# Editing a minibinder against a Lebetimonas response regulator

A phenylalanine sits at the end of a helix in the target, a response regulator transcription factor from an unclassified Lebetimonas. With nearby leucine and isoleucine side chains, it forms an oily patch bordered by polar and charged residues.

Target sequence: MKINNIDILNILSDKKVLYAEDEDGIRNKVIDILEIFFERVVAVCNGKEAVEEMSFGNYDVLIFDICMPNMDGLDAVKKIRKKNKKIPVIILSAHTEQNYLWRAIELKITKFLIKPFDKNNFLKALEKVALELVDYNMNIKLKNGCIYNPAKKTVSYGNKNINLSKKESRLLEFLIQNANKVVSFDEISNYVWEYEYPSKEAVKSLVKEIRRKIGSQNIKNIYSIGYIFEI

Starting binder, 82 residues long: MDFEELKALFRILARRARRAINMPDIDEEDVDEMLDIIFEFQDAVENGDPDDDDDEAEMERLIDKLIDVMIEAKEKRRRRRQ

Predicted complex (target, then binder):
Amino acid sequence: MKINNIDILNILSDKKVLYAEDEDGIRNKVIDILEIFFERVVAVCNGKEAVEEMSFGNYDVLIFDICMPNMDGLDAVKKIRKKNKKIPVIILSAHTEQNYLWRAIELKITKFLIKPFDKNNFLKALEKVALELVDYNMNIKLKNGCIYNPAKKTVSYGNKNINLSKKESRLLEFLIQNANKVVSFDEISNYVWEYEYPSKEAVKSLVKEIRRKIGSQNIKNIYSIGYIFEI
Amino acid sequence: MDFEELKALFRILARRARRAINMPDIDEEDVDEMLDIIFEFQDAVENGDPDDDDDEAEMERLIDKLIDVMIEAKEKRRRRRQ
């Protein structure tokens, strides 16, 4: 069965992955695949480095080998799970001993992958991670039965799907992050346009386009100041 | 995904493909195939109808094909360096 590489790429192309593997050959093989799909791949050689790296970086996906020096991959996940209960995790293992399986279930591991693995099995693991990321960031219920999918950059009404542009998706993301708080024109401009200086009319036009796609009930205008998103 | 989204996604993938093409010991036939796919996608963009589902399906096929070729090219290269 063919894996839907386009969906994987679309979801993961702006994501960061932390990969922990002590064996050079396996590590290089996995990095080669990860670099096609992820914006940033950071690879470390053991579980202690993985936990330390989580203190310095933000990651969307973890891929850890179980058998590493100093700290095994499941112990590393356990430490990380104290602060981040939802980040998707792939565990790589030469073994499927029942002890490992029980620990993986307890830690809510996304995929347990047996070494050696082929390209297709690894891509299926990435697909499951991508789908889990969609579920976590996902299906935000807006007013009037509109459902926003941030990962696919779509809004839906029953059976109809409406695509959002990059700027539209960024605007909606920002508004939801600041739900029930007034956000100014300048705040929207800085988040959505980054390196540009859009006119107030450009900001208003973008809001109008979002209202056309999601309906007007979520976004209220605060005259002369900005907008408030009511969820 | 719509026509403009597929263009943007392909731009990301093409940049990554060009980095792969420049890796030492990459197989010349794989370089040629990656470049052929890139040119074929550019042609689909120039001659395609943004509202035609068949043109979008062809763009999707080319993206998927480029991913597969890149994976195989990197694997072949890795075996040669060992």

All structures here were computer-generated, and the binding effects were predicted from them rather than measured.

The starting binder met the patch around target F37 with helices 1 and 3. Each variant was made from the best design so far, and its edits were carried forward only if predicted binding improved.

## K74H

Binder K74, on helix 3, formed a salt bridge with target E35, lay against D32 and hydrogen-bonded to its backbone. Compared with the start, K74H gave looser predicted binding. Histidine touched target D32, I33 and I36 but made neither polar link, probably because it is shorter and mostly uncharged.

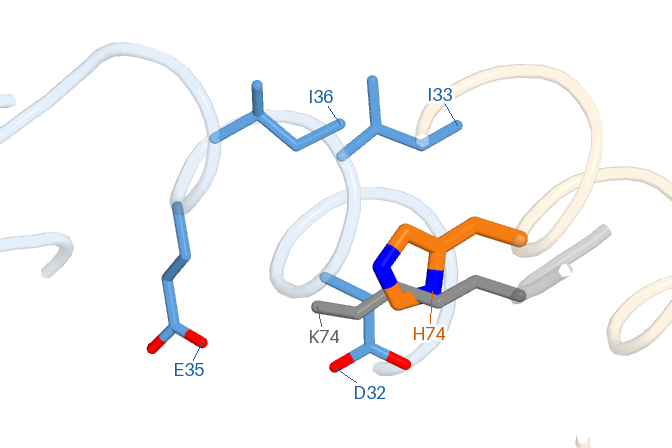
K74H, with the old side chain in gray, the new one in orange, and target D32, I33, E35 and I36 in blue. These views use one predicted model apiece and draw its polar contacts as dashes; the description keeps to bonds found in a majority of the models.

## L13F

Binder L13, on helix 1, rested against target L9. L13F was predicted to strongly disfavor complex formation. The variant could not be placed reliably on the target, which suggests that the ring was too bulky for this spot.

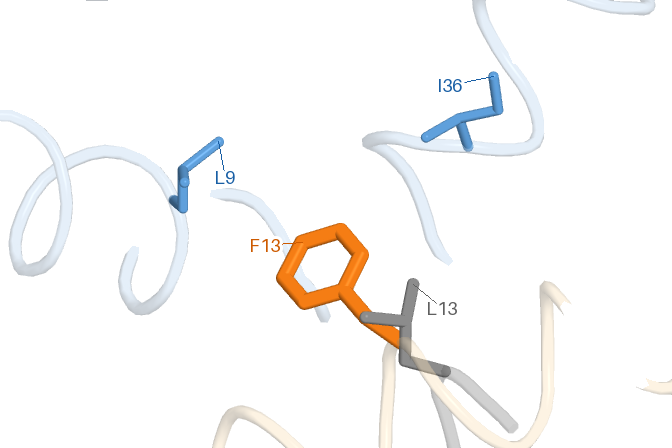
L13F beside target L9 and I36.

## E5D

Binder E5, on helix 1, only grazed target N163 and L164. Modeling suggested that the binder roughly retained its affinity with E5D. The shorter aspartate made no lasting contact, but there was apparently little to lose.

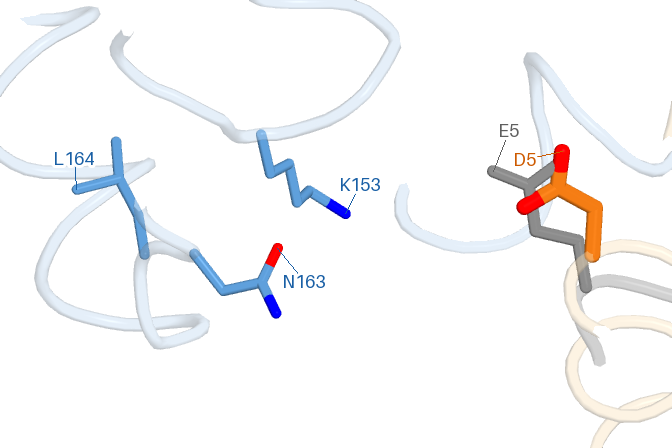
E5D with target K153, N163 and L164.

## I67F

Binder I67, on helix 3, nestled among target N5, L9, I36 and F37. With I67F, the binder was expected to be far looser than the best design so far. No dependable binding arrangement emerged. Phenylalanine is oily too, so its size and shape were the likely problem.

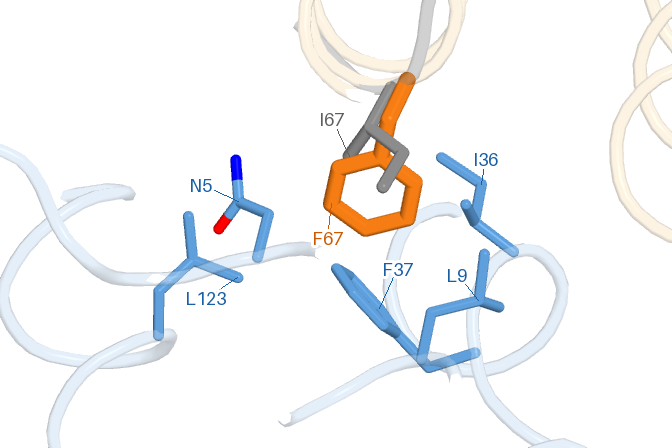
I67F laid onto the earlier design's pose, among target N5, L9, I36, F37 and L123.

## R16M

Binder R16, on helix 1, hydrogen-bonded to the backbone of target S13, I36 and F37 and formed a salt bridge with E39. R16M produced much looser predicted binding, and the binder's placement became uncertain. Methionine has no charge and its side chain donates no hydrogen bonds, so it presumably could not maintain that network.

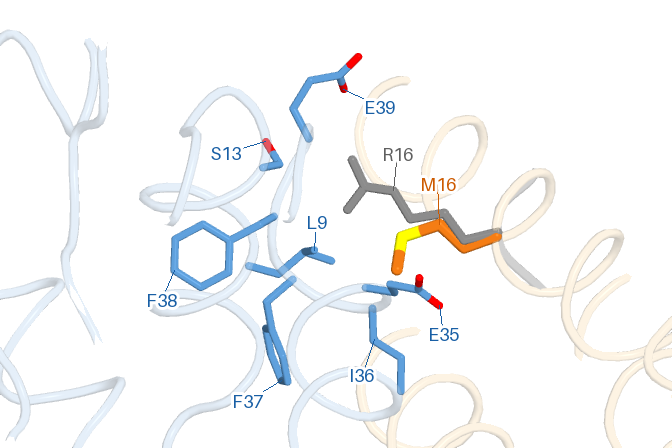
R16M laid onto the earlier design's pose, near target S13, I36, F37 and E39.

## I12R

Binder I12, on helix 1, brushed target S13. In the model, I12R weighed heavily against complex formation, and no convincing complex was found. So light a contact does not explain the loss, though a long, charged side chain may have been hard to accommodate.

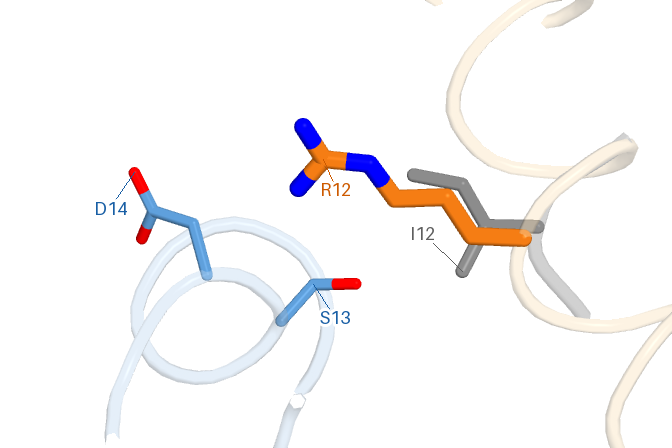
I12R beside target S13 and D14.

## R18Y

Binder R18, on helix 1, had no consistent contact with the target. Modeling suggested that the binder gained affinity with R18Y, and the edit was carried forward. Tyrosine did not engage the target either, so the contacts leave the gain unexplained.

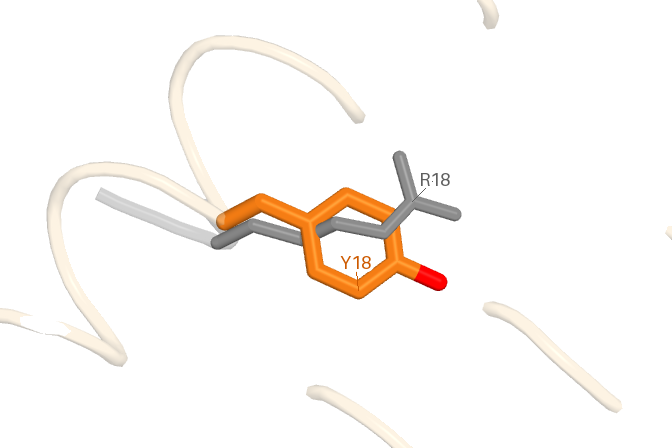
R18Y, with no target residue close enough to draw.

## M1S, E60A and V69A

Binder M1, in the opening loop, touched target N10. On helix 3, binder E60 lay against target I6, while binder V69 had no regular partner. With M1S, E60A and V69A together, predicted binding was looser than for the R18Y design.

Serine lost the contact with target N10, binder A60 only skimmed target I6, and binder A69 remained disengaged. Reduced packing may have been responsible, but this variant could not separate the edits.

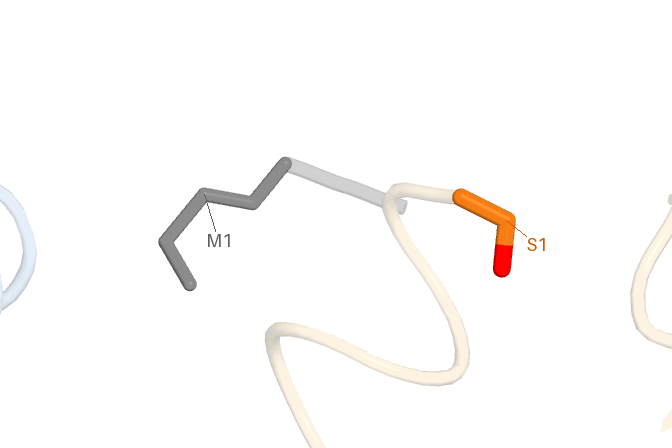
M1S, with the old binder laid onto the new pose and no target residue in range.

## D64E

Binder D64, on helix 3, hydrogen-bonded to target N5. Compared with the best design so far, D64E gave about equivalent predicted binding. The longer glutamate leaned on target I6 instead, seemingly an even trade, and aspartate stayed.

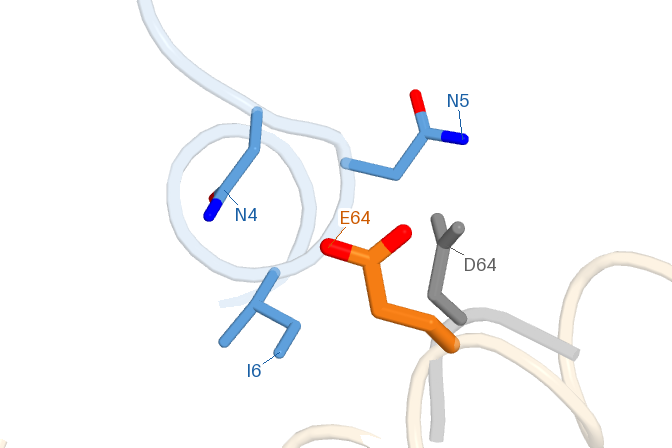
D64E with target N4, N5 and I6.

## M1T

Binder M1, which rested on target N10, was next edited alone. M1T was predicted to disfavor complex formation. Threonine, like serine before it, made no stable contact, suggesting that methionine's reach was useful.

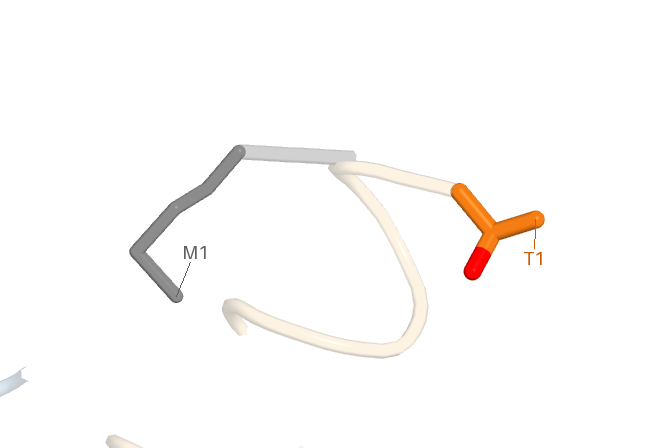
M1T, with the old binder laid onto the new pose and no target residue near enough to show.

## E56I

Binder E56, on helix 3, had no persistent partner on the target. Modeling indicated a gain in affinity with E56I, which joined R18Y in the best design so far. Isoleucine found no partner either, so direct contacts offer no explanation.

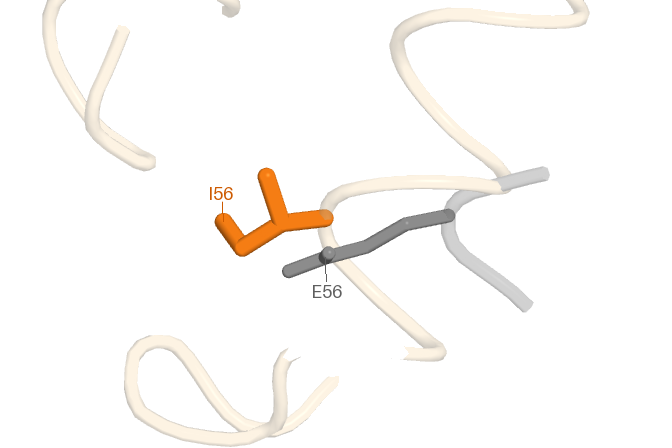
E56I, with no target residue within drawing distance.

## E5K

In this design, binder E5 made no sustained contact with the target. With E5K, predicted binding was on par with the best design so far. Lysine just reached target N10, while binder K74 lost a contact with target I6. Along with E5D, this suggests that charge at binder position 5 mattered little.

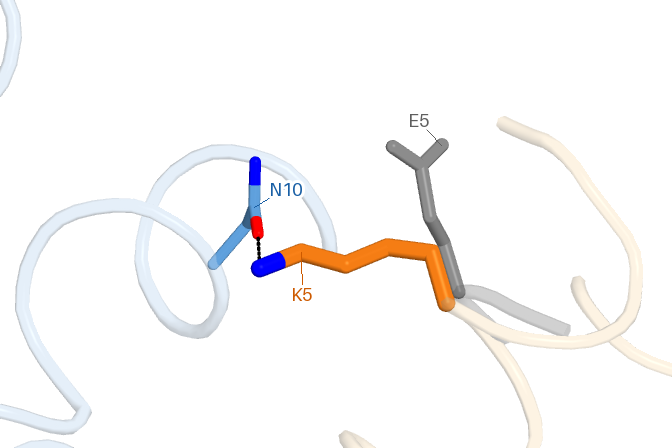
E5K beside target N10.

## D64E on the E56I design

Binder D64 now formed a salt bridge with target K2, hydrogen-bonded to N5 and touched I6. D64E again produced roughly equivalent predicted binding and was not kept. Glutamate bonded to both the backbone and side chain of target N5, but the salt bridge disappeared, as did the bond from binder D68 to target N5. The gains and losses plausibly canceled.

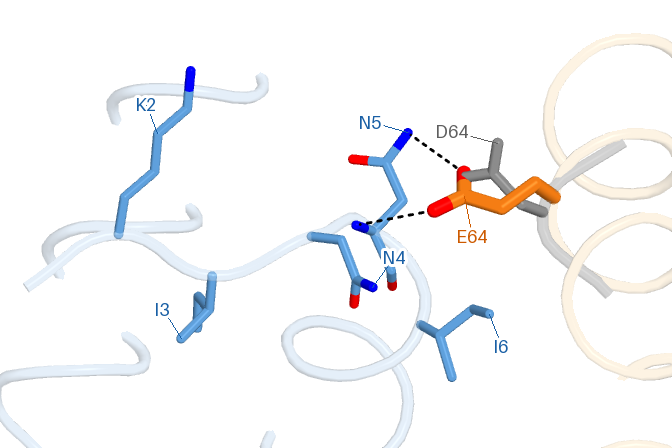
D64E with target K2, I3, N4, N5 and I6.

## L13Y, I63V and I67L

Binder L13 touched target L9, binder I63 on helix 3 met target I6, and binder I67 sat against target N5, L9 and F37. Together, L13Y, I63V and I67L were predicted to sharply disfavor complex formation, leaving no trustworthy picture of the interface. The ring at position 13 is a suspect, given L13F, but no single edit can be blamed.

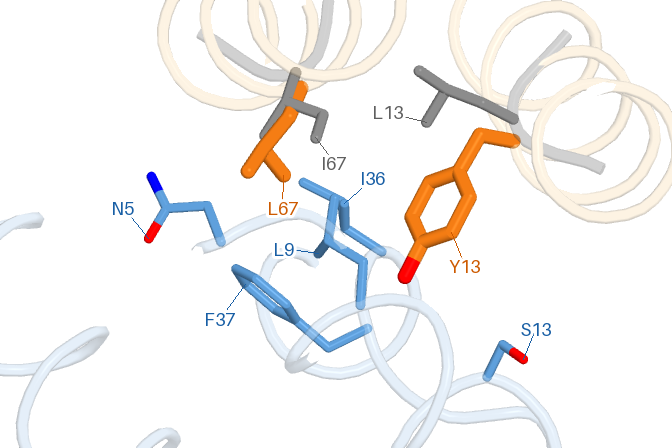
I67L and L13Y with target N5, L9, S13, I36 and F37.

## A14E, I63L and D64E

Binder A14, on helix 1, had no regular target contact. Binder I63 rested on target I6, and binder D64 engaged target K2, N5 and I6. Modeling suggested that the binder gained affinity with A14E, I63L and D64E, and all three were kept.

Binder E14 stayed disengaged and L63 only grazed target I6. Binder E64 hydrogen-bonded to target N4 and the backbone of N5 and I6. Elsewhere, binder M1 and I67 picked up contacts with target I6, and binder R16 regained its salt bridge with target E39. Since D64E alone had been neutral twice, the gain probably needed at least one of the other edits.

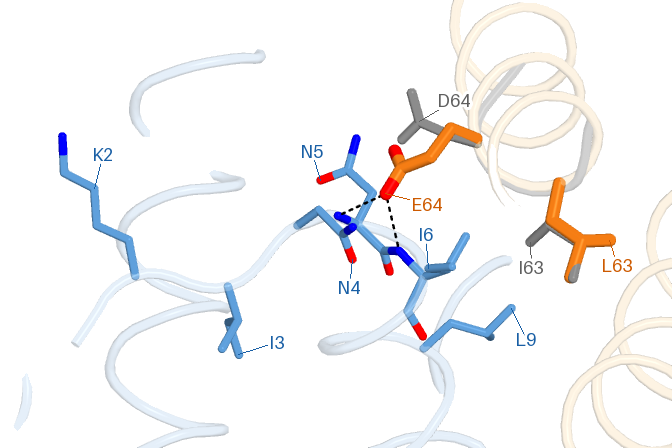
D64E and I63L near target K2, N4, N5, I6 and L9.

## L63R

Binder L63 lightly touched target I6. Compared with the best design so far, L63R produced far looser predicted binding. Arginine formed a salt bridge with target D7, but binder M1 and E60 lost their contacts with target I6, and binder R16 lost its bond to the backbone of target F38. The new charge pair seemingly came at the cost of the surrounding fit.

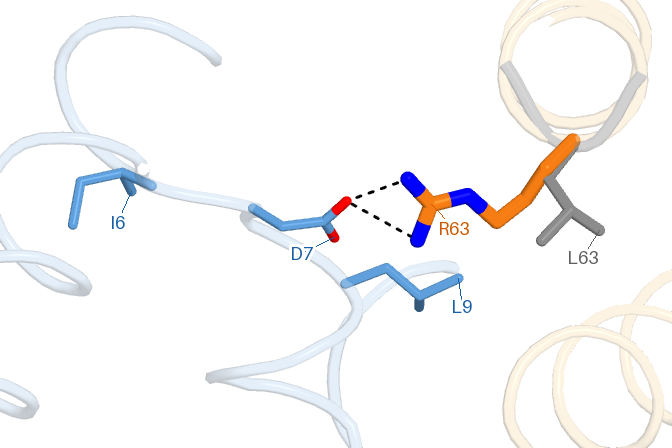
L63R with target I6, D7 and L9.

## R16K

Binder R16 bonded to the backbone of target S13, I36, F37 and F38 and paired with E39. R16K was predicted to leave complex formation about unchanged, so arginine stayed. Lysine bonded to the backbone of target E35 and F38 and still lay against I36. Set beside R16M, this suggests that a positively charged hydrogen-bond donor mattered more than the exact partners.

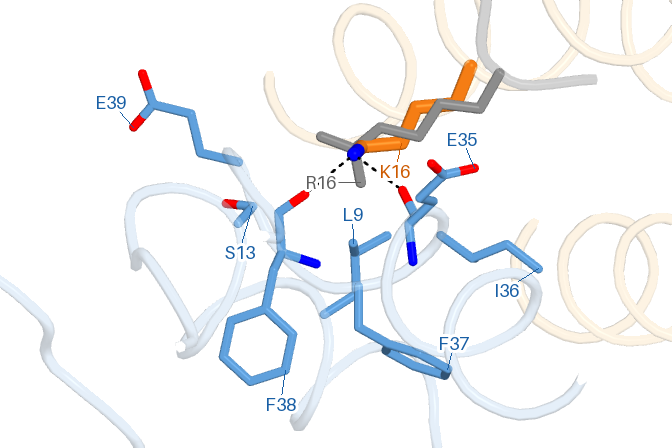
R16K near target S13, E35, I36, F37, F38 and E39.

## L6P, R16Y and M70R

Binder L6, on helix 1, skimmed target I6, and binder R16 held its backbone bonds and salt bridge. Binder M70, on helix 3, rested on target I36. With L6P, R16Y and M70R, the binder was expected to be far looser than the best design so far.

Its position on the target could not be resolved. Proline may have disrupted the helix, tyrosine removed a positive charge, and arginine put one at an oily contact, but their separate effects are unknown.

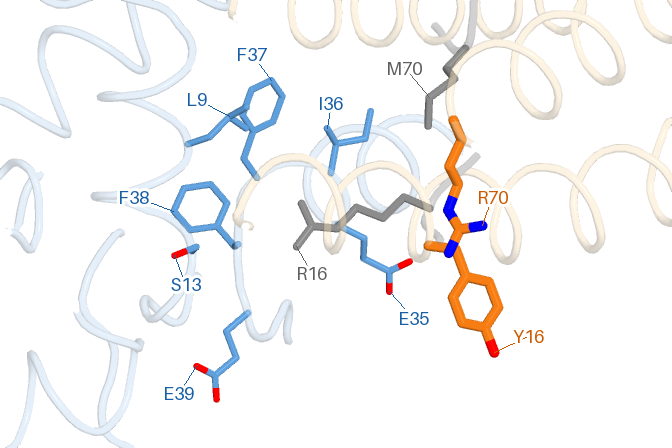
R16Y and M70R near target L9, S13, I36, F37 and E39.

## The final design

The best design overall carried A14E, R18Y, E56I, I63L and D64E. Its predicted binding was far better than the start's, and its interface was modeled with confidence.

Final sequence: MDFEELKALFRILERRAYRAINMPDIDEEDVDEMLDIIFEFQDAVENGDPDDDDDIAEMERLLEKLIDVMIEAKEKRRRRRQ

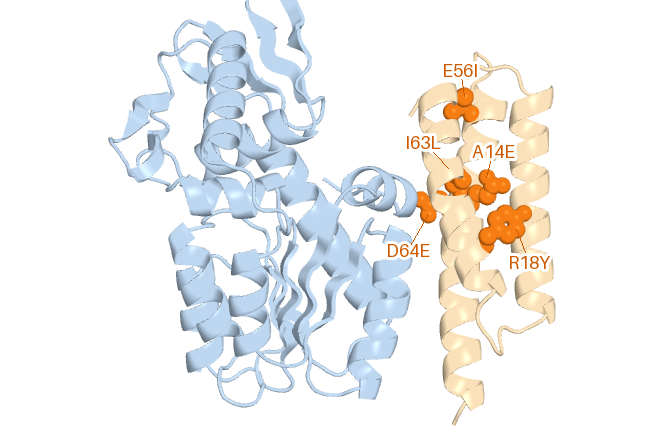
The final complex, with the target in pale blue, the binder in pale orange and side chains that differ from the start as orange spheres.

## What this target wants from a binder

The predictions favored aliphatic side chains at the center: binder L13 against target L9, and binder I67 against target I6, L9 and F37. Binder L9, M70 and I71 extended that packing, though none was edited alone. At binder position 1, methionine fared better than a short polar residue.

Around this center, the models favored a long, positive side chain, arginine or lysine, at binder position 16 to bond with the target backbone near F37. Lysine was preferred to histidine at binder position 74, facing target D32 and E35. Either acidic residue served at binder position 64, beside target N5. Binder Y18 and I56 also helped, for reasons the contacts did not reveal.

The predictions argued against aromatic rings at binder positions 13 and 67, an uncharged residue at 16, and arginine at 12 or 63, even where it offered a new salt bridge.